Student: The target is an ATPase F1/V1/A1 complex alpha/beta subunit N-terminal domain-containing protein.

Target sequence: MEFPHLKKNLGCITQIIGPVLDVAFPPGKMPNIYNALVVKGRDTVGKEINVTCEVQQLLGNNHVRAVAMSATDGLTRGMEVIDTGAPLSVPVGGATLG

Starting antibody Fv, numbered sequentially along each chain: VH: QVQLVQSGAEVKKPGSSVKVSCKASGGSLSKSLVSWVRQAPGQGLEWMGWIVPTIDTANYAQKFQGRVIITADESSNTAYMELNSLKSEDTAVYYCAKLLEEYNPPRDQTFFYGFEIWGQGTMVTVSS VL: DIVLTQTPLSLPVSLGDQASISCRSSQSLVSSGGNTYLHWYLQKPGQSPKLLIYKASERFSGVPDRFSGSGSGTDFTLKISRVEAEDLGVYFCSQTLKLTNITFGAGTKLELK

Structure prediction before any mutation:
Amino acid sequence: MEFPHLKKNLGCITQIIGPVLDVAFPPGKMPNIYNALVVKGRDTVGKEINVTCEVQQLLGNNHVRAVAMSATDGLTRGMEVIDTGAPLSVPVGGATLG
Amino acid sequence: QVQLVQSGAEVKKPGSSVKVSCKASGGSLSKSLVSWVRQAPGQGLEWMGWIVPTIDTANYAQKFQGRVIITADESSNTAYMELNSLKSEDTAVYYCAKLLEEYNPPRDQTFFYGFEIWGQGTMVTVSS
Amino acid sequence: DIVLTQTPLSLPVSLGDQASISCRSSQSLVSSGGNTYLHWYLQKPGQSPKLLIYKASERFSGVPDRFSGSGSGTDFTLKISRVEAEDLGVYFCSQTLKLTNITFGAGTKLELK
């Protein structure tokens, strides 16, 4: 079985300013610039959240700065962030990355 | 109260660059989201990108990625937009605009909505 | 891209008429937090755009109450109850749901018959 020990790279939100998120990751597991990050969770009323972000900057001190692709008004500090390990991709349907 | 004042009109040759300034008065650009929007003659509005000056973070529309650089200088309370490799189709009025912000104390977050305050516009003409 | 389709593109009126302008979005403009990120602007000839309505229905400061916005999801309407001469110009809708790709409608020109 080639997948039994796949590890997710997880961080947490430390700051939100409009579309800009600061996210902390474990030392040695820092996402690359342009990596897609995903915030999954539930807002304060239990509604499911799925917000994709793109890493723009490495800040040091185990933090990255990312820009959200949709509204952040359901996000809070401390929410879990998944590093996808790859740049943002566009779903099949005729669109291309420019 | 807050006003955005832009640099003057420019005439440019194809292949050159232009840098437009946007100075705020009557208030600070700190924690603002400052956007650049252009309008070709007789055309609609086209978003180019924005910057959050206090954290020096910019984002660009895909169409302009690689040609536009948006910066800010907090000490002079001024944002800048530089557009490179100009073409005749870049002839337009260029606006800076500050988004309407609402701070939410319980969440300790700032939300951005529509373009609250607009500069007067800077005409950039690209002709050979 | 979120496409905003405005109708009509031109709206001839007489002063005192009621006017209604539509903006339809290719995607819902409601965030998970319940806010609607649809905004309306007026651009008078030779001037910068000015904000009229934000969050679909909130009148911006100083905007007369003859302007009202309504709608949710994908279909939005700007109404002017009694058109005045100062209301003439081009009306744009825009969305900021995706701040990485802000888009505008093509505009609706409100003009005298």
């Amino acid at each position: 079985m080639e997948f039994p020990h796949l590890k997710k790279n997880l961080g947490c939100i430390t700051q939100i300013i409009g579309p800009v998120l600061d996210v902390a990751f474990p030392p040695g597991k820092m996402p690359n610039i342009y990596n897609a990050l995903v915030v999954k969770g539930r807002d304060t009323v239990g509604k499911e959240i799925n917000v994709t972000c793109e890493v723009q900057q490495l800040l040091g001190n185990n933090h990255v700065r990312a820009v959200a692709m949709s509204a952040t008004d359901g996000l809070t500090r401390g929410m879990e962030v998944i590093d996808t390990g790859a740049p943002l991709s566009v779903p099949v349907g005729g669109a291309t990355l420019g | 109260q807050v006003q955005l004042v832009q640099s003057g009109a420019e005439v440019k040759k194809p292949g050159s660059s232009v840098k437009v300034s946007c100075k705020a008065s009557g208030g600070s650009l700190s924690k603002s989201l400052v956007s650049w929007v252009r309008q070709a003659p007789g055309q609609g509005l086209e978003w180019m990108g924005w910057i959050v000056p206090t954290i020096d973070t910019a984002n660009y529309a895909q169409k302009f990625q690689g040609r536009v650089i948006i910066t800010a200088d907090e000490s002079s309370n001024t944002a800048y937009m530089e557009l490179n490799s100009l073409k005749s189709e870049d002839t337009a009025v260029y606006y800076c605009a500050k988004l309407l912000e609402e701070y939410n104390p319980p969440r300790d977050q700032t939300f951005f909505y529509g373009f609250e305050i607009w500069g007067q516009g800077t005409m950039v003409t690209v002709s050979s | 891209d979120i496409v905003l389709t405005q109708t009509p593109l031109s709206l001839p009126v007489s002063l005192g008429d009621q006017a209604s302008i539509s903006c339809r979005s290719s995607q819902s403009l409601v965030s998970s937090g319940g806010n609607t990120y649809l905004h309306w602007y007026l651009q008078k000839p030779g001037q910068s755009p000015k904000l009229l309505i934000y969050k679909a229905s909130e009148r911006f400061s100083g905007v007369p109450d003859r302007f009202s916005g309504s709608g949710s999801g994908t279909d939005f309407t700007l109404k002017i109850s009694r058109v005045e001469a100062e209301d003439l110009g081009v009306y744009f809708c825009s969305q900021t749901l995706k701040l990485t790709n802000i888009t505008f409608g093509a505009g609706t020109k409100l003009e005298l018959k």

Tutor: All structures and binding effects here are computed, and none has been tested experimentally.

Student: With H: and L: marking the binder's heavy and light chains, and target residues unprefixed, is H:Q109I/H:T110S likely to gain or lose affinity?

Tutor: Likely to lose a great deal. In CDR-H3, H:Q109 rests against I16, and H:T110 hydrogen-bonds to G18, backbone to backbone. The variant cannot be placed reliably on the target, so neither replacement can be singled out.

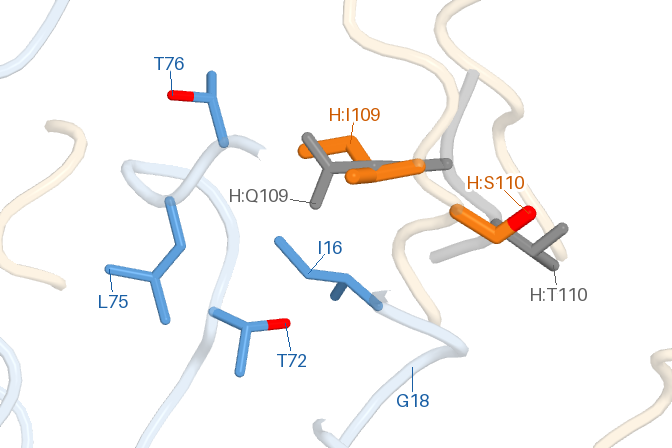
H:Q109I/H:T110S near I16 and G18, with old side chains gray, new ones orange and target residues blue. Throughout, dashed lines are the polar contacts of just the one model drawn; only those that persist from model to model count as bonds in the text.

Student: Would H:D108N/L:L97F make the complex more or less stable?

Tutor: Far less stable, by prediction. H:D108 forms a salt bridge with R77, and the L:L97 backbone bonds to A71. Losing the negative charge may hurt, but no dependable structure emerges, and the bulkier phenylalanine could also be responsible.

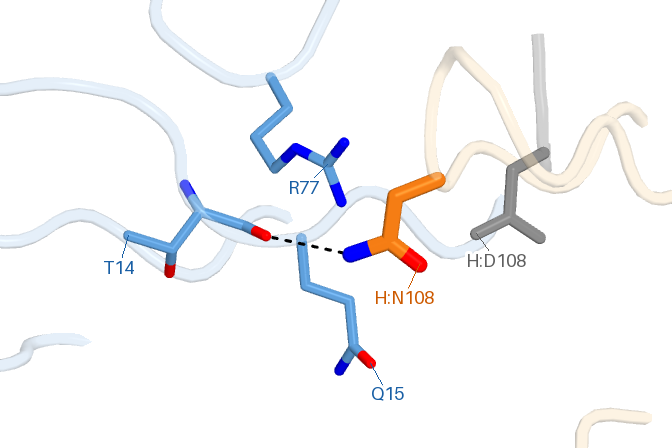
H:D108N beside target Q15 and R77.

Student: How does H:R107A/H:D108I look for binding?

Tutor: Poor; predicted binding deteriorates. Alanine touches T76 but lacks arginine's hydrogen bonds to the D73 and L75 backbones, while isoleucine only grazes I16 and R77, without the salt bridge. A new bond from H:Q109 to T72 apparently cannot compensate.

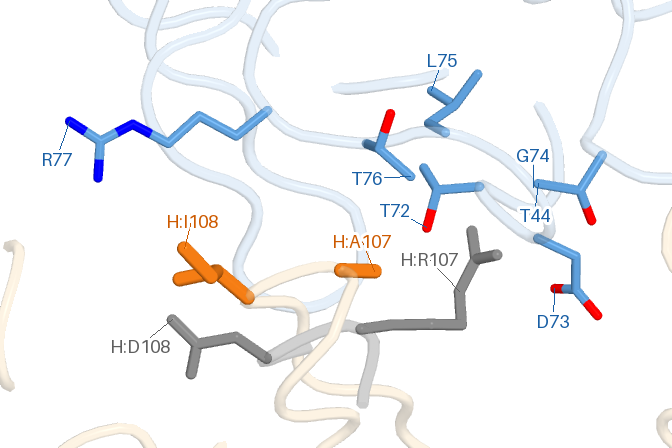
H:R107A/H:D108I with target D73, L75, T76 and R77.

Student: Is H:V52L likely to gain or lose affinity?

Tutor: Likely to gain. This CDR-H2 valine hardly reaches I17 and V20, whereas leucine packs against both. Its extra length probably buries more of these hydrophobic strand residues. This variant becomes the working design.

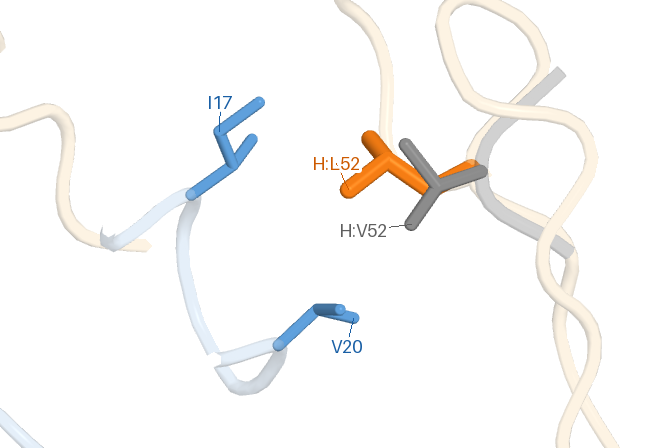
H:V52L facing target I17 and V20.

Student: With H:I55N added, would the complex be more or less stable?

Tutor: More stable in the model, so it is kept. Asparagine gives up isoleucine's contact with I17 but retains those with V20 and R65. Q57 now hydrogen-bonds with H:T57 and the backbones of H:N55 and H:D56, suggesting that the loop settles better against this polar edge. H:Q109 also gains a bond to the T72 backbone.

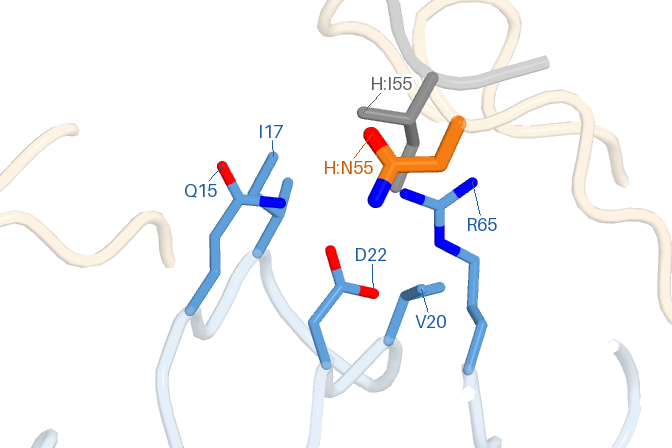
H:I55N among target I17, V20 and R65.

Student: How does H:W50N look?

Tutor: Very poor; expected binding falls sharply. Tryptophan covers P19, V20 and V67, a nonpolar patch that small, polar asparagine probably cannot span. The variant has no trustworthy bound arrangement to confirm that.

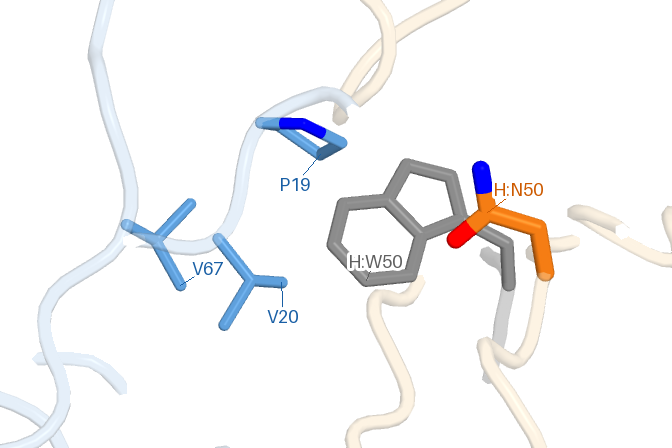
H:W50N with target P19, V20 and V67.

Student: Should L:L97I gain or lose affinity?

Tutor: Likely neither; affinity probably holds. In the working design, this CDR-L3 leucine just brushes S70 and A71. Isoleucine makes a backbone-to-backbone bond with A71, but so does leucine in the starting design. Leucine stays.

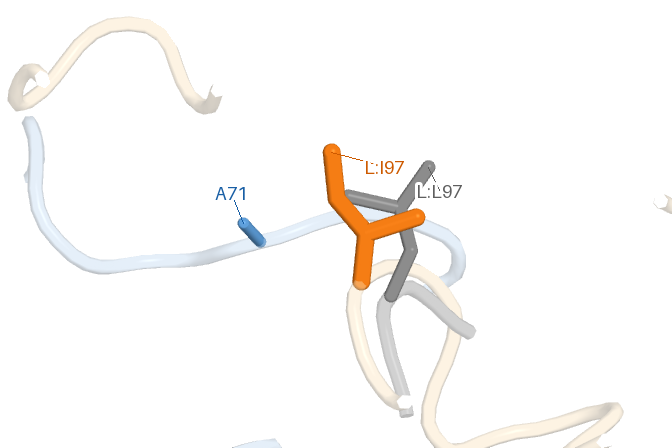
L:L97I next to target A71.

Student: Would H:L33G/H:D56G raise or lower stability?

Tutor: It is predicted to lower it greatly. H:L33 sits against P19 and the H:D56 backbone bonds to Q57, while neither glycine holds a lasting contact. H:N55 also loses its V20 packing and backbone bonds. Lost nonpolar surface and a looser CDR-H2 could both contribute.

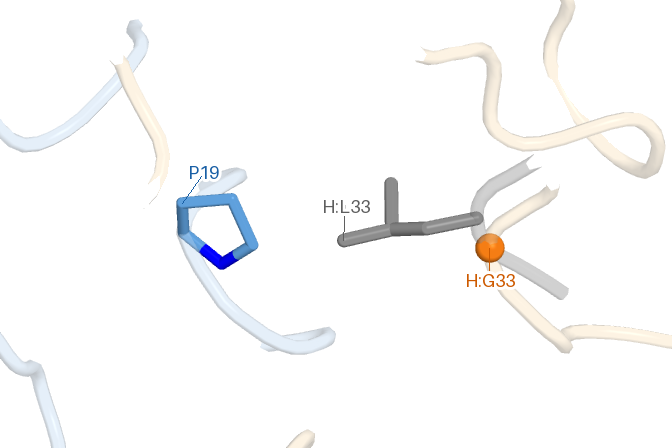
H:L33G beside target P19.

Student: What is the outlook for H:N55I/H:T57F?

Tutor: Unremarkable, with predicted binding about unchanged. Isoleucine regains I17, and phenylalanine spreads over V20, Q56, Q57, R65 and V67, but the loop's hydrogen bonds to Q57 disappear. Added packing seems to offset lost polar contacts, and the working design stands.

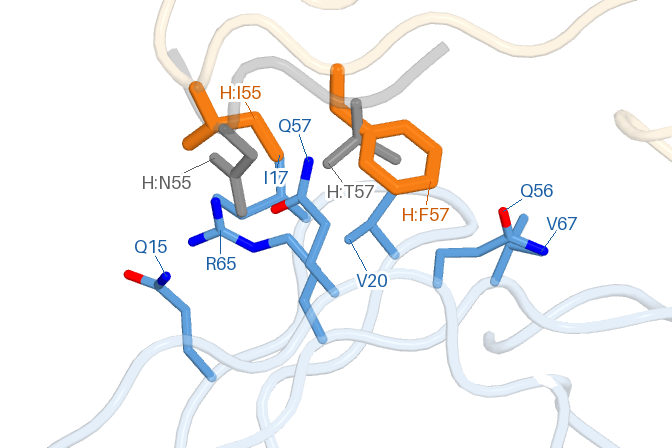
H:N55I/H:T57F with target I17, V20, Q57 and R65.

Student: Is H:F111I/L:F60D likely to gain or lose affinity?

Tutor: Likely to gain, and both replacements are carried forward. H:I111 packs against D73 as phenylalanine does, and neither residue at L:60 makes steady contact. H:R107 moves its bond from the D73 backbone to that of G74, H:Q109 gains contact with D73, and H:D108 packs less against R77. CDR-H3 may be resettling, but these contacts don't establish which replacement helps.

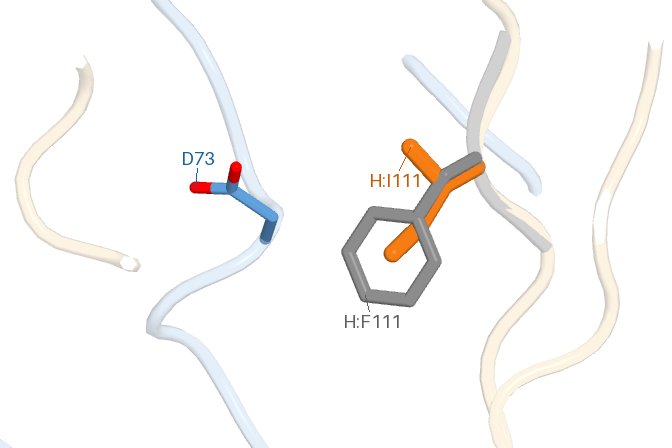
H:F111I against target D73.

Student: If L:G33E went in, would the complex be more or less stable?

Tutor: About equally stable, as modeled. Glutamate trades this CDR-L1 glycine's backbone bond to D73 for packing against D73 and G74, and L:L97 loses its bond to A71. The changes may cancel out, and glycine remains.

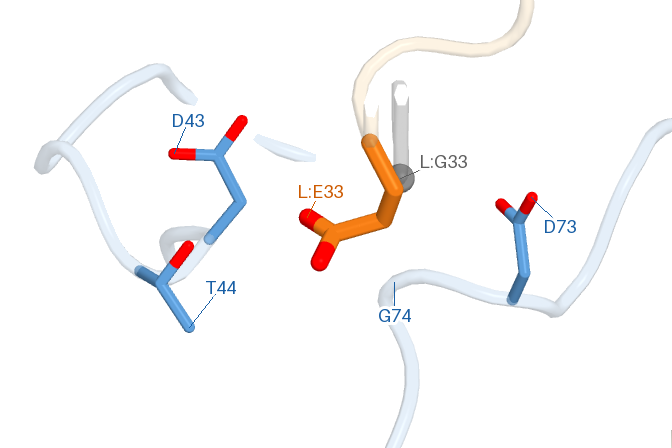
L:G33E near target D73 and G74.

Student: How does L:N35K look for binding?

Tutor: Essentially unchanged in the prediction, so it is not adopted. Asparagine hydrogen-bonds to D73, while lysine lies against it without forming a salt bridge, and the L:G33 bond is lost. An opposite charge nearby brings no evident benefit.

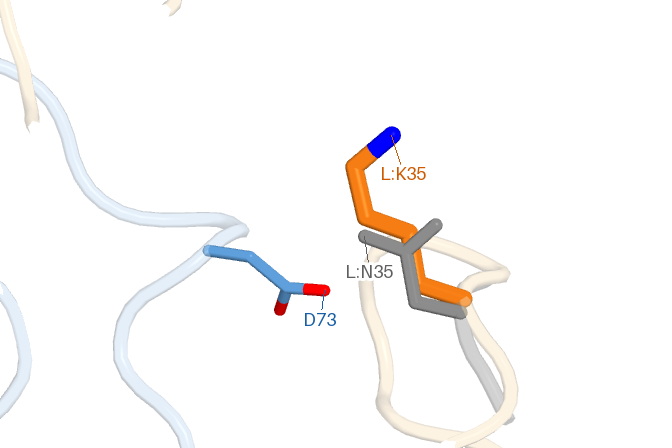
L:N35K beside target D73.

Student: Would L:S31R gain or lose affinity?

Tutor: It is likely to lose heavily. Serine hydrogen-bonds to D73, whereas arginine forms a salt bridge with it and bonds to the A71 and D73 backbones. However, H:Q109 loses its contacts with D73 and L75, and L:G33 bonds to T44 instead of D73. The long side chain may disturb its neighbors more than it contributes.

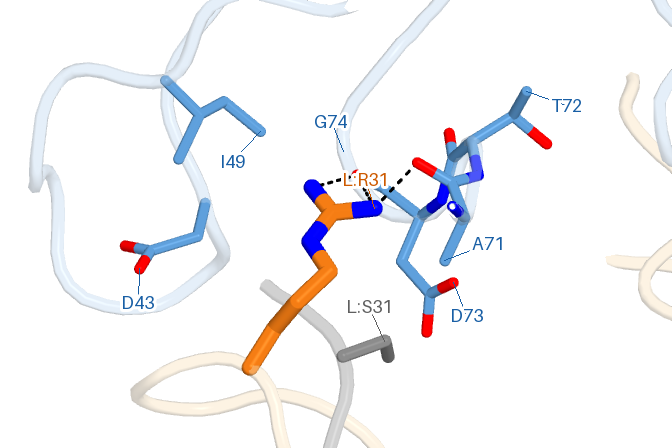
L:S31R with target A71, T72 and D73.

Student: What would H:L52Y/H:A58N do to stability?

Tutor: The computed complex is much less stable. Tyrosine keeps leucine's contact with I17 but loses V20, while H:58 only skims Q56 either way. The ring may fit this patch poorly, though its effect isn't separated from the asparagine's.

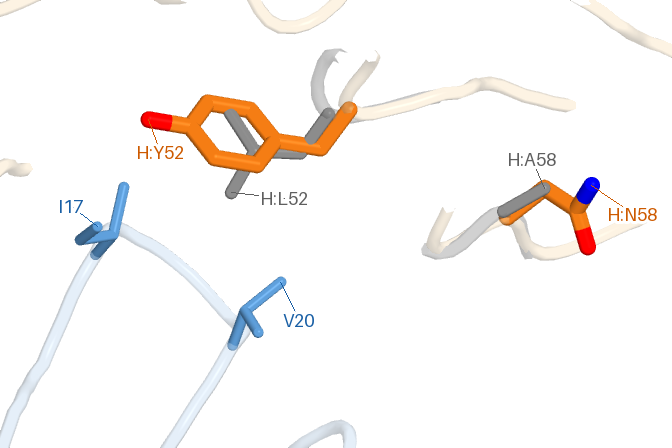
H:L52Y/H:A58N with target I17 and V20.

Student: And how does H:L52V/H:N55I look?

Tutor: Poor; modeled binding weakens. With these starting residues restored, valine again falls short of I17 and V20, and although isoleucine reaches I17, the loop's bonds to Q57 vanish. That agrees with the earlier single replacements.

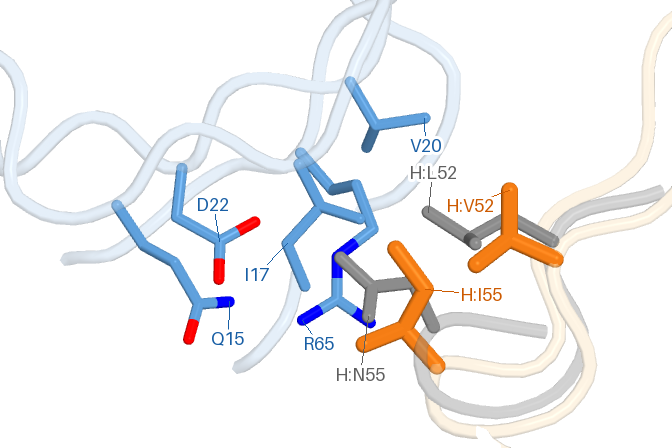
H:L52V/H:N55I near target I17, V20 and R65.

Student: Is L:S31H likely to gain or lose affinity?

Tutor: Likely to lose a lot. Histidine packs against A71 and D73 and bonds to the A71 backbone, in place of serine's bond to D73. The binder shifts, H:Q109 loses D73 and L75, and H:T110 loses its backbone bond to I16. As with arginine, bulk here appears to dislodge CDR-H3.

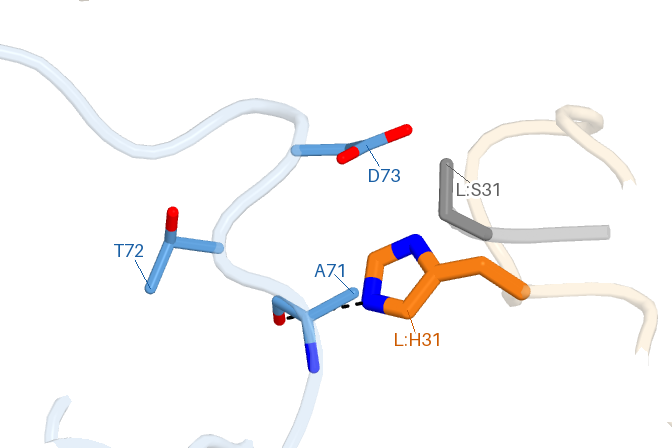
L:S31H beside target A71, T72 and D73.

Student: Which design comes out best overall?

Tutor: The one carrying H:V52L/H:I55N/H:F111I/L:F60D. It is predicted to bind far better than the start, with a confidently modeled interface.

Its sequence: VH: QVQLVQSGAEVKKPGSSVKVSCKASGGSLSKSLVSWVRQAPGQGLEWMGWILPTNDTANYAQKFQGRVIITADESSNTAYMELNSLKSEDTAVYYCAKLLEEYNPPRDQTIFYGFEIWGQGTMVTVSS VL: DIVLTQTPLSLPVSLGDQASISCRSSQSLVSSGGNTYLHWYLQKPGQSPKLLIYKASERDSGVPDRFSGSGSGTDFTLKISRVEAEDLGVYFCSQTLKLTNITFGAGTKLELK

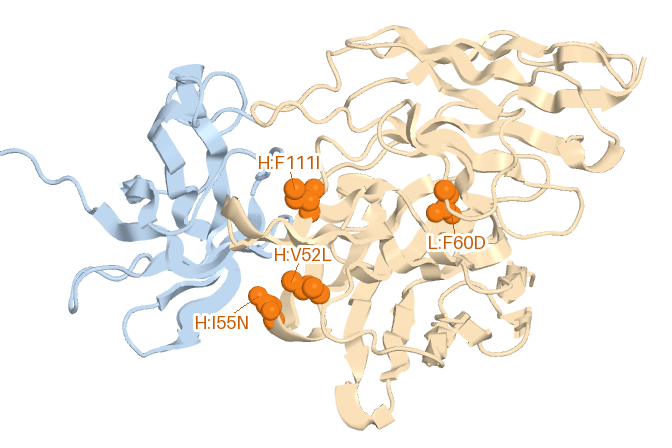
The final complex, with the target pale blue, the binder pale orange and side chains that differ from the start as orange spheres.

Student: So what does this target want from a binder?

Tutor: The predictions favor hydrophobic cover over I17, P19, V20 and V67, from tryptophan at H:50 and leucine at H:52, supported by H:L33 and H:F112. Beside that patch, they favor asparagine at H:55, with its loop hydrogen-bonded to Q57 and R65.

In CDR-H3, the preferred design keeps an acid at H:108 facing R77, polar H:R107 and H:Q109 bonding to the target loop's backbone, and H:T110 paired with the backbone of I16 and G18. H:I111 and L:D60 are supported only as a pair. Around D73, small, polar L:S31 is favored alongside L:Y37, while L:33 and L:35 tolerate the replacements tried.

The models argue against bulk at L:31 and a small polar residue at H:50. Less specifically, since those variants change two residues, they disfavor stripping CDR-H3's charges, glycines at H:33 and H:56, and tyrosine at H:52. A new contact seems worthwhile only when it outweighs what its neighbors lose.